Designing a minibinder against an ESX-1 secretion-associated protein

The target is an ESX-1 secretion-associated protein from Actinophytocola sp.

Target sequence: MSPNLGVEIQSLREDAKVWDQAASDIAEPKRAVSGLTVNGGQDVTGMGERMGVDQTYERARRKVEELLGQGQEYLGVLADTLIAVANDYQAREQGSERGFRALDGELEGN

Starting binder: MDKYLKRLDKAAEKWGDQIKEDDIIELLEEIKDAYKNNKDGYDDSDKDVADIKDDKLNKLIGYFQFLMSIKRLKLRFREERKRDEDEDDDD

The predicted pose of the binder on its target:
């Protein structure tokens, strides 16, 4: 395997941390959107209720909340996948020590 | 390797199919239209009705923009993966 494999493994793990942190960062926005409900008696009065402003706002809020949850799931899958790839590469590198010797020193110097 | 990329592609497809910018923009336009119609019938004693507490709407728009930034990150990752595949195919 090339002398860059160790750098590739580290890069995958670092990317996984970035995506995992991004997934974790969605939790607060998602919770905040869940709390941004519009109560007709407090936030919208009789005219707004007749015009359906509270209902239309709630549809938009629920859609944003739903998509944030799906994004959190996607970023989690992305992070897990990068870890799995990194682990697979690491296992290959350890196994290849028996059968494949990289060109020693040349690959690292060049 | 192919198994991991298939899983990632499936998740990205699911996520991308659910994020239809036009759907959310249409809902935001419906809010704007309802606000305009409310303004036309609005009297001064009910000013809070038309506002939907600007803070809440502005925050919701901000979270929508955050959602779009996450979508952009997905597109960059796919571009990097596609570039790597092209290298492997050539050599």
């Amino acid at each position: 395997m090339s002398p860059n494999l160790g750098v590739e493994i580290q890069s995958l793990r670092e990317d996984a941390k970035v995506w995992d942190q991004a997934a974790s960062d969605i939790a607060e926005p998602k919770r905040a959107v869940s709390g941004l409900t519009v109560n007709g008696g407090q936030d919208v009065t009789g005219m707004g209720e007749r015009m359906g402003v509270d209902q239309t706002y709630e549809r938009a809020r629920r859609k944003v909340e739903e998509l944030l949850g799906q994004g959190q799931e996607y970023l989690g899958v992305l992070a897990d996948t990068l870890i799995a790839v990194a682990n697979d590469y690491q296992a290959r590198e350890q196994g290849s020590e028996r059968g494949f010797r990289a060109l020693d020193g040349e690959l690292e110097g060049n | 390797m192919d198994k991991y990329l298939k899983r990632l592609d499936k998740a990205a497809e699911k996520w991308g199919d659910q994020i239809k910018e036009d759907d959310i923009i249409e809902l935001l336009e419906e809010i704007k239209d309802a606000y305009k119609n409310n303004k036309d019938g609005y009297d001064d004693s009910d000013k809070d009705v038309a506002d939907i507490k600007d803070d809440k709407l502005n925050k919701l728009i901000g979270y929508f923009q955050f959602l779009m930034s996450i979508k952009r990150l997905k597109l960059r990752f796919r571009e990097e993966r596609k570039r790597d595949e092209d290298e492997d195919d050539d050599d």

Every structure and every change in binding below is a computed prediction, not a measurement.

1. Q: Are the binder substitutions L73V and F77M predicted to be favourable or unfavourable for binding, relative to the parent (the best design so far, here the starting one)? A: Unfavourable. In the parent's third helix, Leu73 rests on target Trp19, while Phe77 only grazes target Leu78. A shorter valine might not reach the tryptophan, but the candidate has no reliable modelled position on the target, so its contacts cannot be checked.

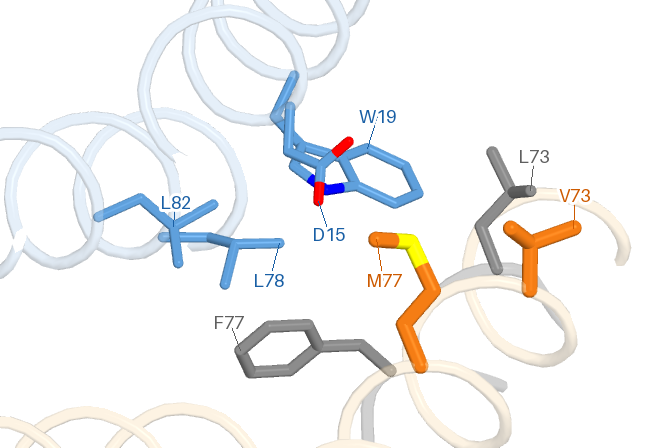
F77M and L73V near target Asp15, Trp19, Leu78 and Leu82, with old side chains in gray, new ones in orange and target residues in blue. In every panel, a dashed line is a polar contact in that particular model; the text counts only contacts that most of the models share.

2. Q: Is the candidate with K56H and L60W predicted to be a stronger binder, a weaker binder or unchanged? A: Weaker. Both positions lie in helix 3. Lys56 lies against target Leu36, hydrogen-bonds to the Thr37 backbone and forms a salt bridge with Asp43. Leu60 nestles among target Tyr57, Ala60, Arg61 and Val64. Histidine lacks lysine's reach and dependable charge, and tryptophan may be too bulky, though the candidate's placement is too uncertain to test either idea.

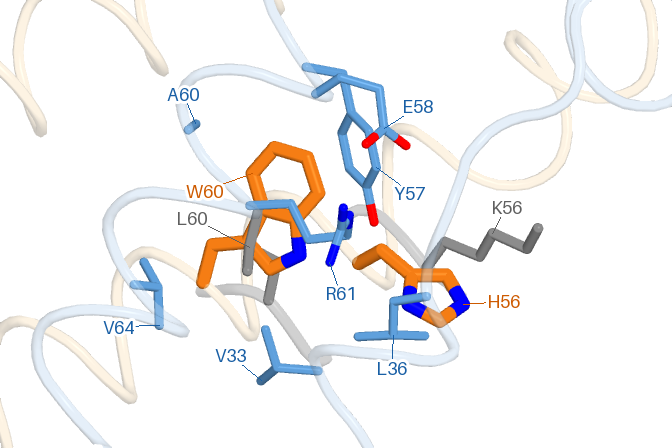
L60W and K56H, with the candidate laid onto the parent's pose, near target Leu36, Tyr57, Ala60, Arg61 and Val64.

3. Q: True or false: the M1I and L60I candidate is predicted to outperform the parent. A: False, it is expected to underperform. Met1, at the binder's tip, touches target Val85 and Tyr89. Isoleucine keeps both positions hydrophobic but branches next to the backbone, which may spoil Leu60's fit against target Tyr57 and Val64. No dependable complex emerges to show which substitution matters.

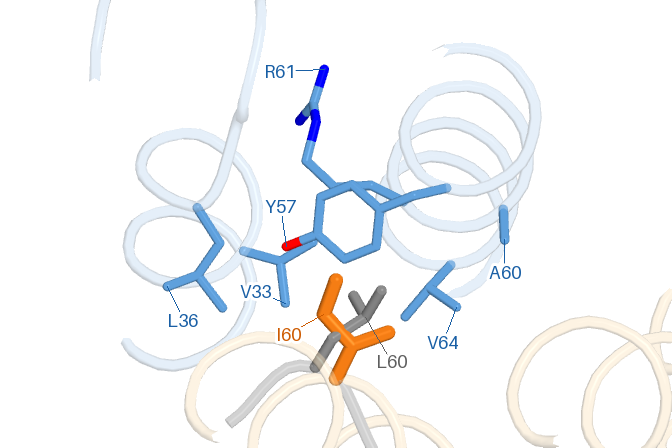
L60I near target Tyr57, Ala60, Arg61 and Val64.

4. Q: Do M1L and L57K leave predicted binding intact? A: No, they impair it, and the candidate finds no clear docking position. M1L shortens the side chain beside target Val85 and Tyr89. In helix 3, binder Leu57 leans on target Tyr57, so lysine would put a charge into a hydrophobic contact. That is a plausible cost, but it is not tested alone.

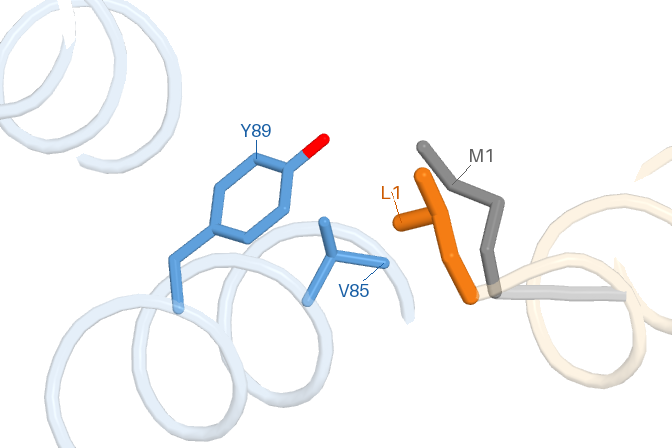
M1L near target Val85 and Tyr89.

5. Q: Is predicted binding enhanced by L27Y and F66V? A: No, diminished. Leu27 in helix 2 meets target Arg59 and Ala60, while Phe66 in helix 3 covers target Ile26, Pro29 and Leu68. Tyrosine could crowd the first site and valine could underfill the second. Both ideas remain guesses, since the modelled arrangement is unreliable.

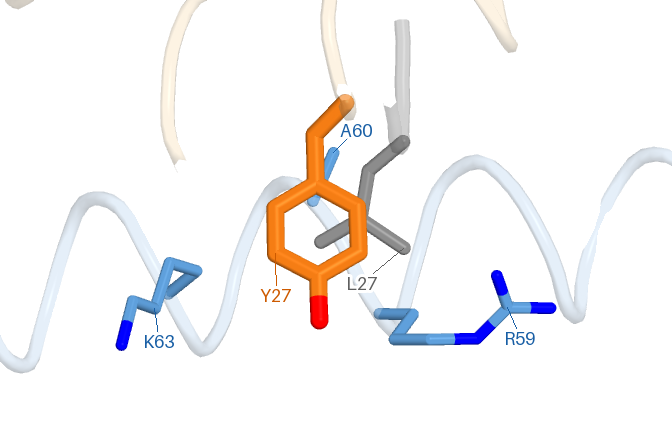
L27Y near target Arg59, Ala60 and Lys63.

6. Q: Are A34M and K53F predicted to be favourable or unfavourable? A: Strongly favourable. In helix 2, Ala34 hardly reaches target Met51 and Val53, whereas methionine settles against both. In helix 3, Lys53 touches target Asp43, whereas phenylalanine fits among target Val38, Val44, Val53 and Tyr57. The substitutions appear to fill neighbouring parts of an underused hydrophobic patch, and the gain belongs to the pair. This candidate becomes the parent.

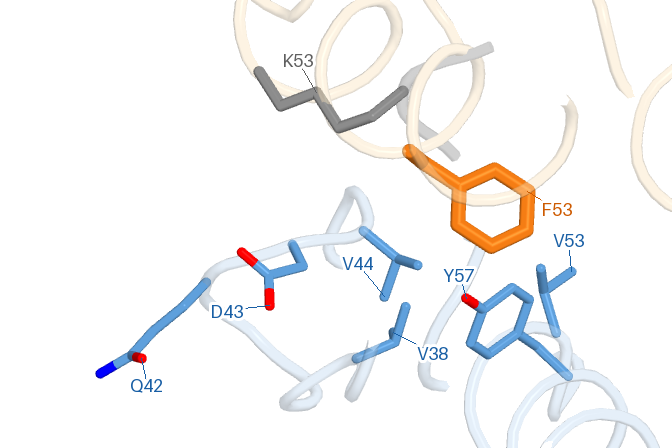
K53F near target Val38, Asp43, Val44, Val53 and Tyr57.

7. Q: Which bin suits the prediction for L8R and A11V: stronger binder, weaker binder or no change? A: Essentially no change. In helix 1, Leu8 contacts target Tyr74, Val77 and Leu78, and arginine keeps only Leu78. Valine at 11 retains target Tyr74 but loses Val77. Binder Tyr4 leaves target Thr81 and Ala84 for Leu78 and a hydrogen bond with Trp19, so the helix may compensate by shifting. The parent is kept.

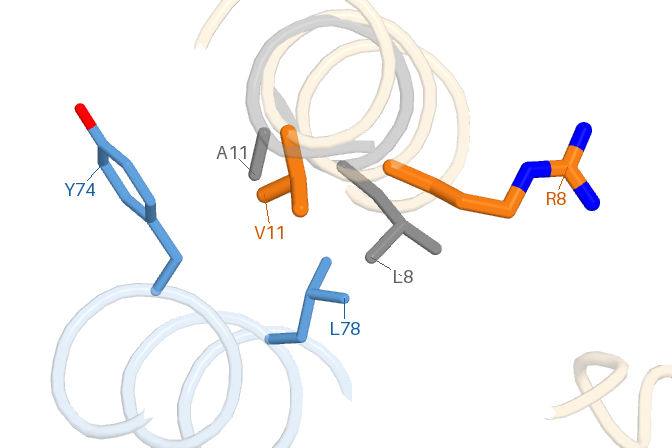
L8R and A11V, with the old binder laid onto the new pose, near target Tyr74 and Leu78.

8. Q: True or false: with I19V and L60F, the candidate is expected to bind better than the parent. A: False, it is predicted to do far worse. Ile19, in the loop after helix 1, touches target Lys63, Glu66 and Leu67, but the smaller valine reaches only Leu67. Phenylalanine at 60 holds target Val33, Tyr57 and Arg61 while losing Ala60 and Val64. As in candidates 2 and 3, leucine's shape may be hard to replace, though the loop could contribute too.

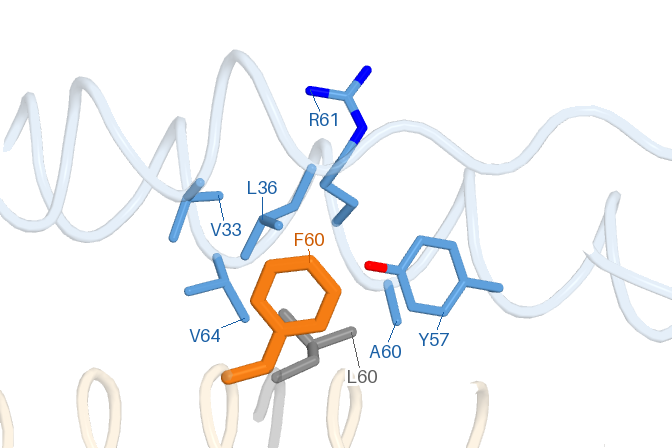
L60F near target Val33, Tyr57, Ala60, Arg61 and Val64.

9. Q: Does predicted binding survive I31Q and I70W intact? A: No, it is badly impaired. Ile31 in helix 2 sits against target Thr56 and Tyr57, and polar glutamine gives up Tyr57. Tryptophan at 70, in helix 3, keeps target Ile26 and adds Ala22, while binder Met1, Tyr4 and Leu8 each lose some packing. Lost cover of Tyr57, or a large ring unsettling the fit, could be responsible.

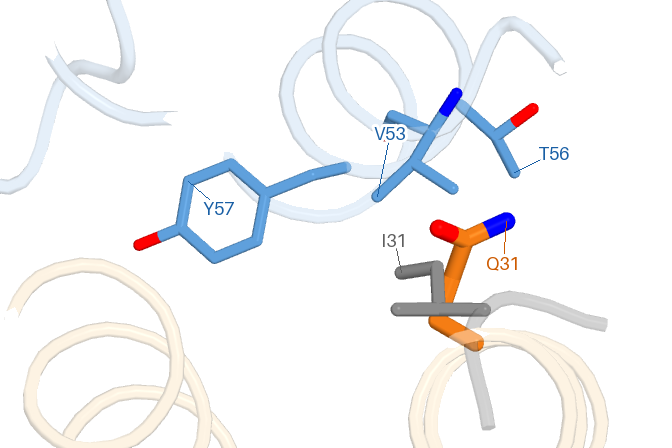
I31Q near target Val53, Thr56 and Tyr57.

10. Q: Do Y4F and K56R enhance predicted binding? A: No, they diminish it. In helix 1, phenylalanine keeps Tyr4's contact with target Thr81 and trades Ala84 for Val85. Arginine preserves Lys56's links to target Thr37 and Asp43 but no longer lies against Leu36. Binder Lys14 also loses its salt bridge with target Glu73. Even these conservative substitutions seem to disturb the surrounding fit.

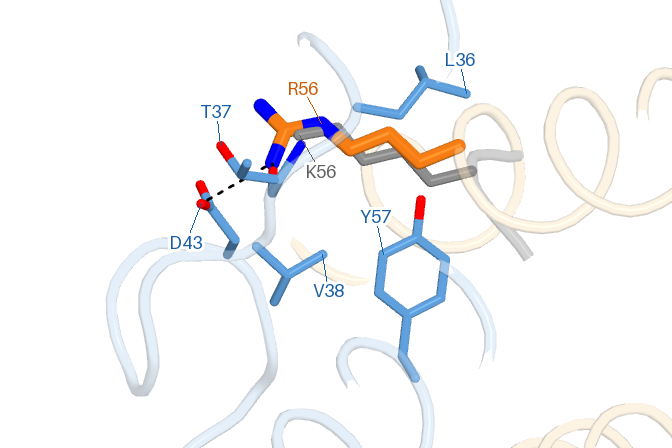
K56R near target Leu36, Thr37 and Asp43.

11. Q: State whether M1L with F64E is predicted to be favourable or unfavourable. A: Strongly unfavourable, with no trustworthy model of the complex. In the parent, Met1 touches target Val85 and Asp88, and Phe64 in helix 3 rests on target Val64. Burying a glutamate there would probably be costly. However, M1L also appears in the unsuccessful candidate 4, so it cannot be cleared.

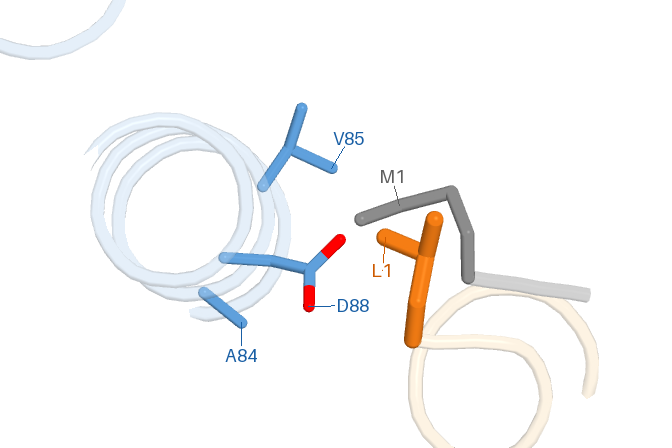
M1L near target Ala84, Val85 and Asp88.

12. Q: Sort G41F with K56F by prediction: stronger binder, weaker binder or no change? A: A much weaker binder. Gly41 in helix 2 just brushes target Met47, and there may be no room for a ring. Phenylalanine at 56 cannot supply lysine's hydrogen bond to target Thr37 or its salt bridge with Asp43. These are inferences from the parent, as the candidate's own docking is uncertain.

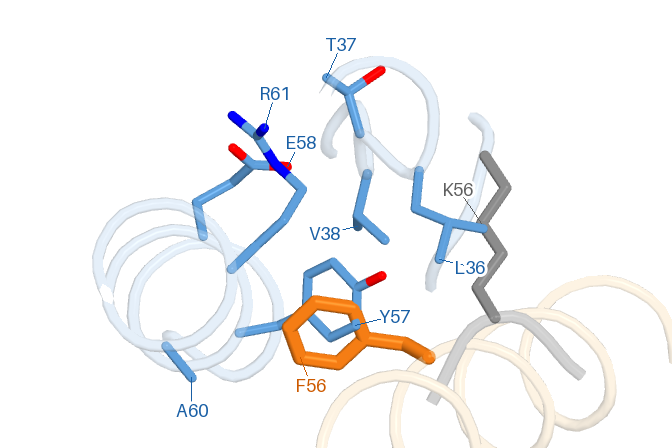
K56F, with the candidate laid onto the parent's pose, near target Leu36, Thr37, Val38 and Tyr57.

13. Q: True or false: the F77A and D84L candidate would outperform the parent in predicted binding. A: True, it would. Late in helix 3, Phe77 touches target Leu78, whereas alanine sits against Trp19 and Tyr74. Asp84 has no lasting target contact, whereas leucine reaches Leu82. Binder Arg76 also gains target Trp19. A small residue may let the helix approach more closely while the leucine adds hydrophobic contact. Both substitutions pass into the new parent.

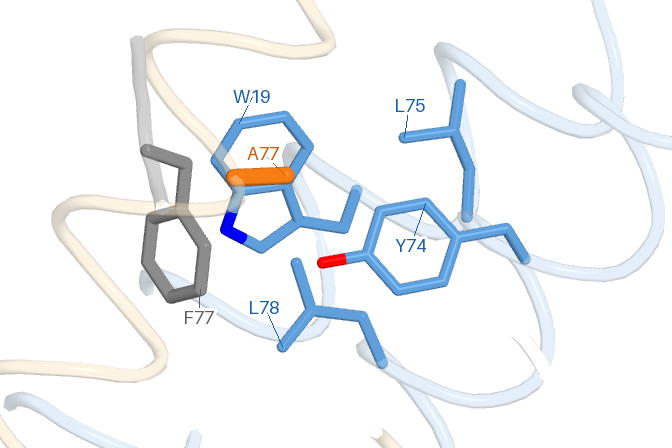
F77A near target Trp19, Tyr74, Leu75 and Leu78.

14. Q: Is binding expected to stay intact with L8R and L27I? A: No, it is predicted to suffer greatly. Leu8 lies on target Val77, Leu78 and Thr81, while arginine only skims Tyr74. Isoleucine at 27 keeps target Ala60 but loses Arg59 and Lys63. L8R is tolerated in candidate 7, which casts suspicion on L27I, but the parent and the accompanying substitution differ there.

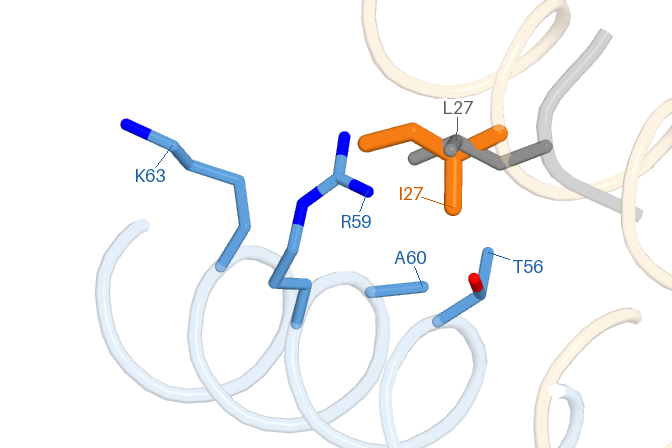
L27I near target Thr56, Arg59, Ala60 and Lys63.

15. Q: Is predicted binding to the target enhanced by M1F and A77L? A: No, sharply diminished. Phenylalanine at 1 keeps target Val85 and adds Asp88. Leucine at 77 keeps target Tyr74 but exchanges Trp19 for Leu78, and binder Glu80 and Arg83 lose their hydrogen bonds to target Trp19 and Ser11. Bulk at 77 may hold the helix away, which fits candidates 1 and 13, although M1F could share the blame.

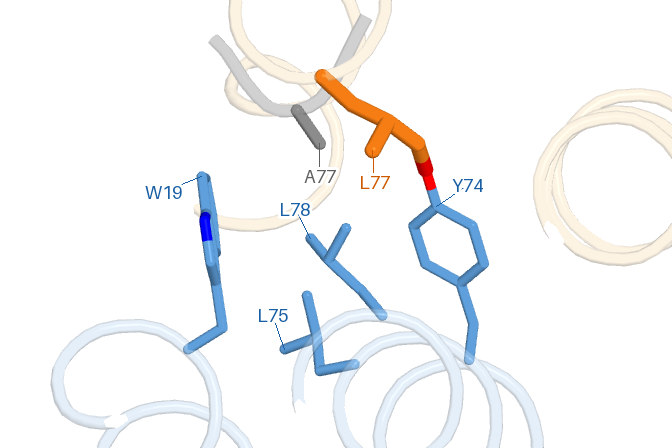
A77L near target Trp19, Tyr74, Leu75 and Leu78.

16. Q: Do W15S and D46L look favourable or unfavourable for binding? A: The prediction is strongly unfavourable. Trp15, in the loop after helix 1, spreads over target Leu67, Gln70, Gly71 and Tyr74 and hydrogen-bonds to the Leu67 backbone. Serine retains only Gln70, with a hydrogen bond through its own backbone. Position 46, in helix 3, touches target Thr45 before and after, so losing the broad ring is the likelier cause.

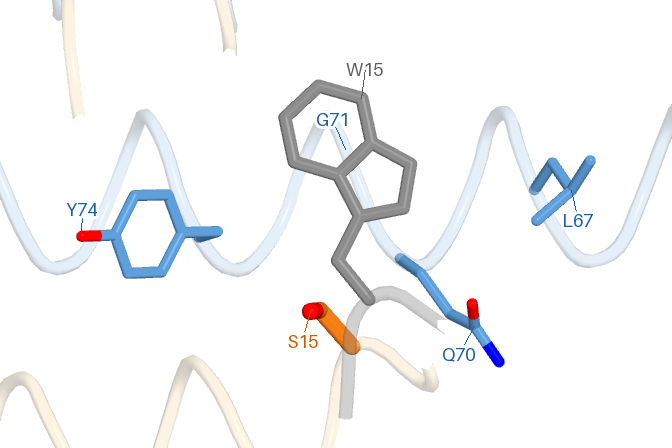
W15S near target Leu67, Gln70, Gly71 and Tyr74.

17. Q: Stronger binder, weaker binder or no change: where does the prediction place L8V with V49F? A: Stronger binder. Valine at 8 keeps target Leu78 and Thr81 and lets go of Val77. In helix 3, Val49 touches target Asp43 and Val44, whereas phenylalanine lies on Val44 and Thr45. The ring may cover this target loop better, but the contacts alone do not clearly explain the gain. The candidate becomes the parent, with both substitutions.

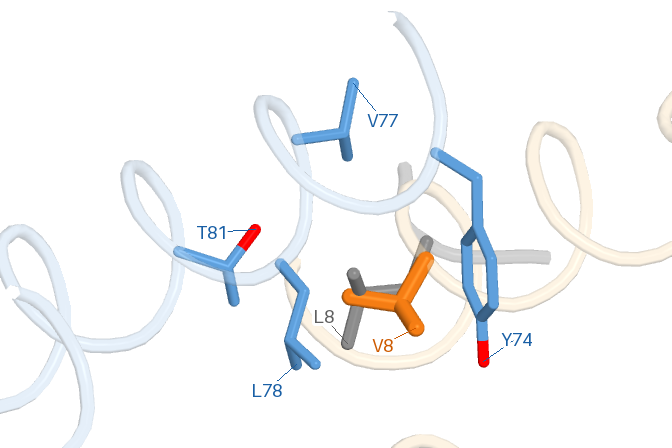
L8V near target Tyr74, Val77, Leu78 and Thr81.

18. Q: True or false: W15K with E87R is predicted to beat the parent. A: False, it is expected to fall far short. Near the end of helix 3, arginine turns Glu87's like-charge encounter with target Glu8 into a salt bridge. Lysine at 15, however, keeps only target Gln70, losing Gly71, Tyr74 and the hydrogen bond to Leu67. Together with candidate 16, this suggests that the tryptophan is worth more than the new charge pair.

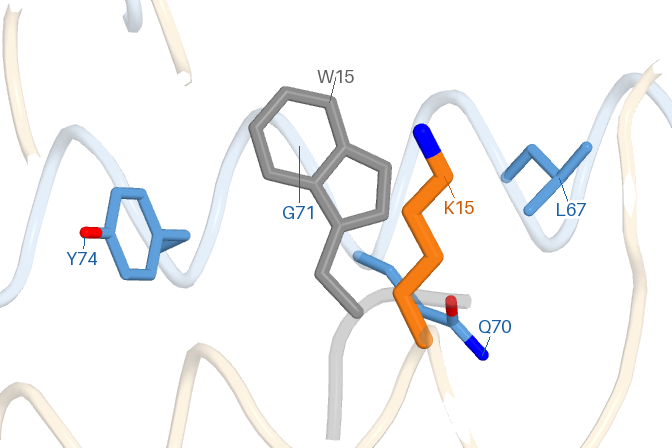
W15K near target Leu67, Gln70, Gly71 and Tyr74.

19. Q: Do A12L and L60I leave predicted binding intact? A: No, they impair it severely, and the candidate cannot be placed reliably. Ala12 in helix 1 sits against target Tyr74, where leucine may not fit. L60I again changes the shape presented to target Tyr57, Ala60, Arg61 and Val64. Every candidate that replaces Leu60 fares worse, though each carries another substitution too.

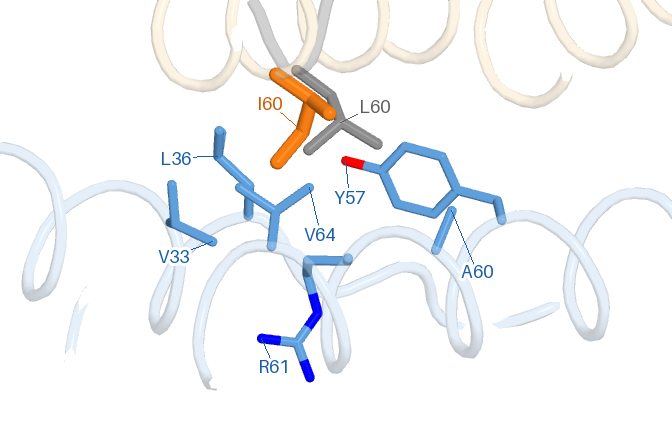
L60I near target Val33, Tyr57, Ala60, Arg61 and Val64.

The best design overall is candidate 17, which carries L8V, A34M, V49F, K53F, F77A and D84L. It is predicted to bind far better than the starting design, and its interface is modelled with confidence.

Final binder: MDKYLKRVDKAAEKWGDQIKEDDIIELLEEIKDMYKNNKDGYDDSDKDFADIFDDKLNKLIGYFQFLMSIKRLKLRAREERKRLEDEDDDD

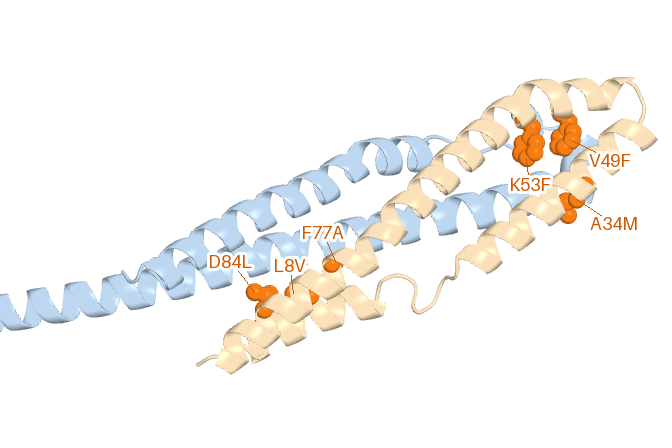
The final complex, with the target in pale blue, the binder in pale orange and the side chains that differ from the start as orange spheres.

What does this target want from a binder? Substitutions are tested in pairs, so each single preference is an inference. The predictions favour hydrophobic cover around target Val38, Val44, Val53 and Tyr57, supplied by binder Ile31, Met34, Phe49, Phe53 and Leu57. They favour leucine at binder positions 27 and 60, on either side of target Ala60, and lysine at 56 to engage target Leu36, Thr37 and Asp43. Binder Tyr63, Phe64, Phe66, Leu67 and Ile70 continue the hydrophobic face over target Ile26, Pro29, Val33, Val64 and Leu68.

Further along, the predictions favour the broad ring of binder Trp15 over target Gly71 and Tyr74, small residues at binder positions 12 and 77 beside Tyr74, a compact hydrophobic residue at 8 against target Leu78, and leucine at 84 against target Leu82. They argue against replacing binder Trp15, Lys56 or Leu60, adding bulk at 12 or 77, and putting polar or charged groups at 31, 57 or 64. An added salt bridge is not expected to make up for losing well-fitted packing.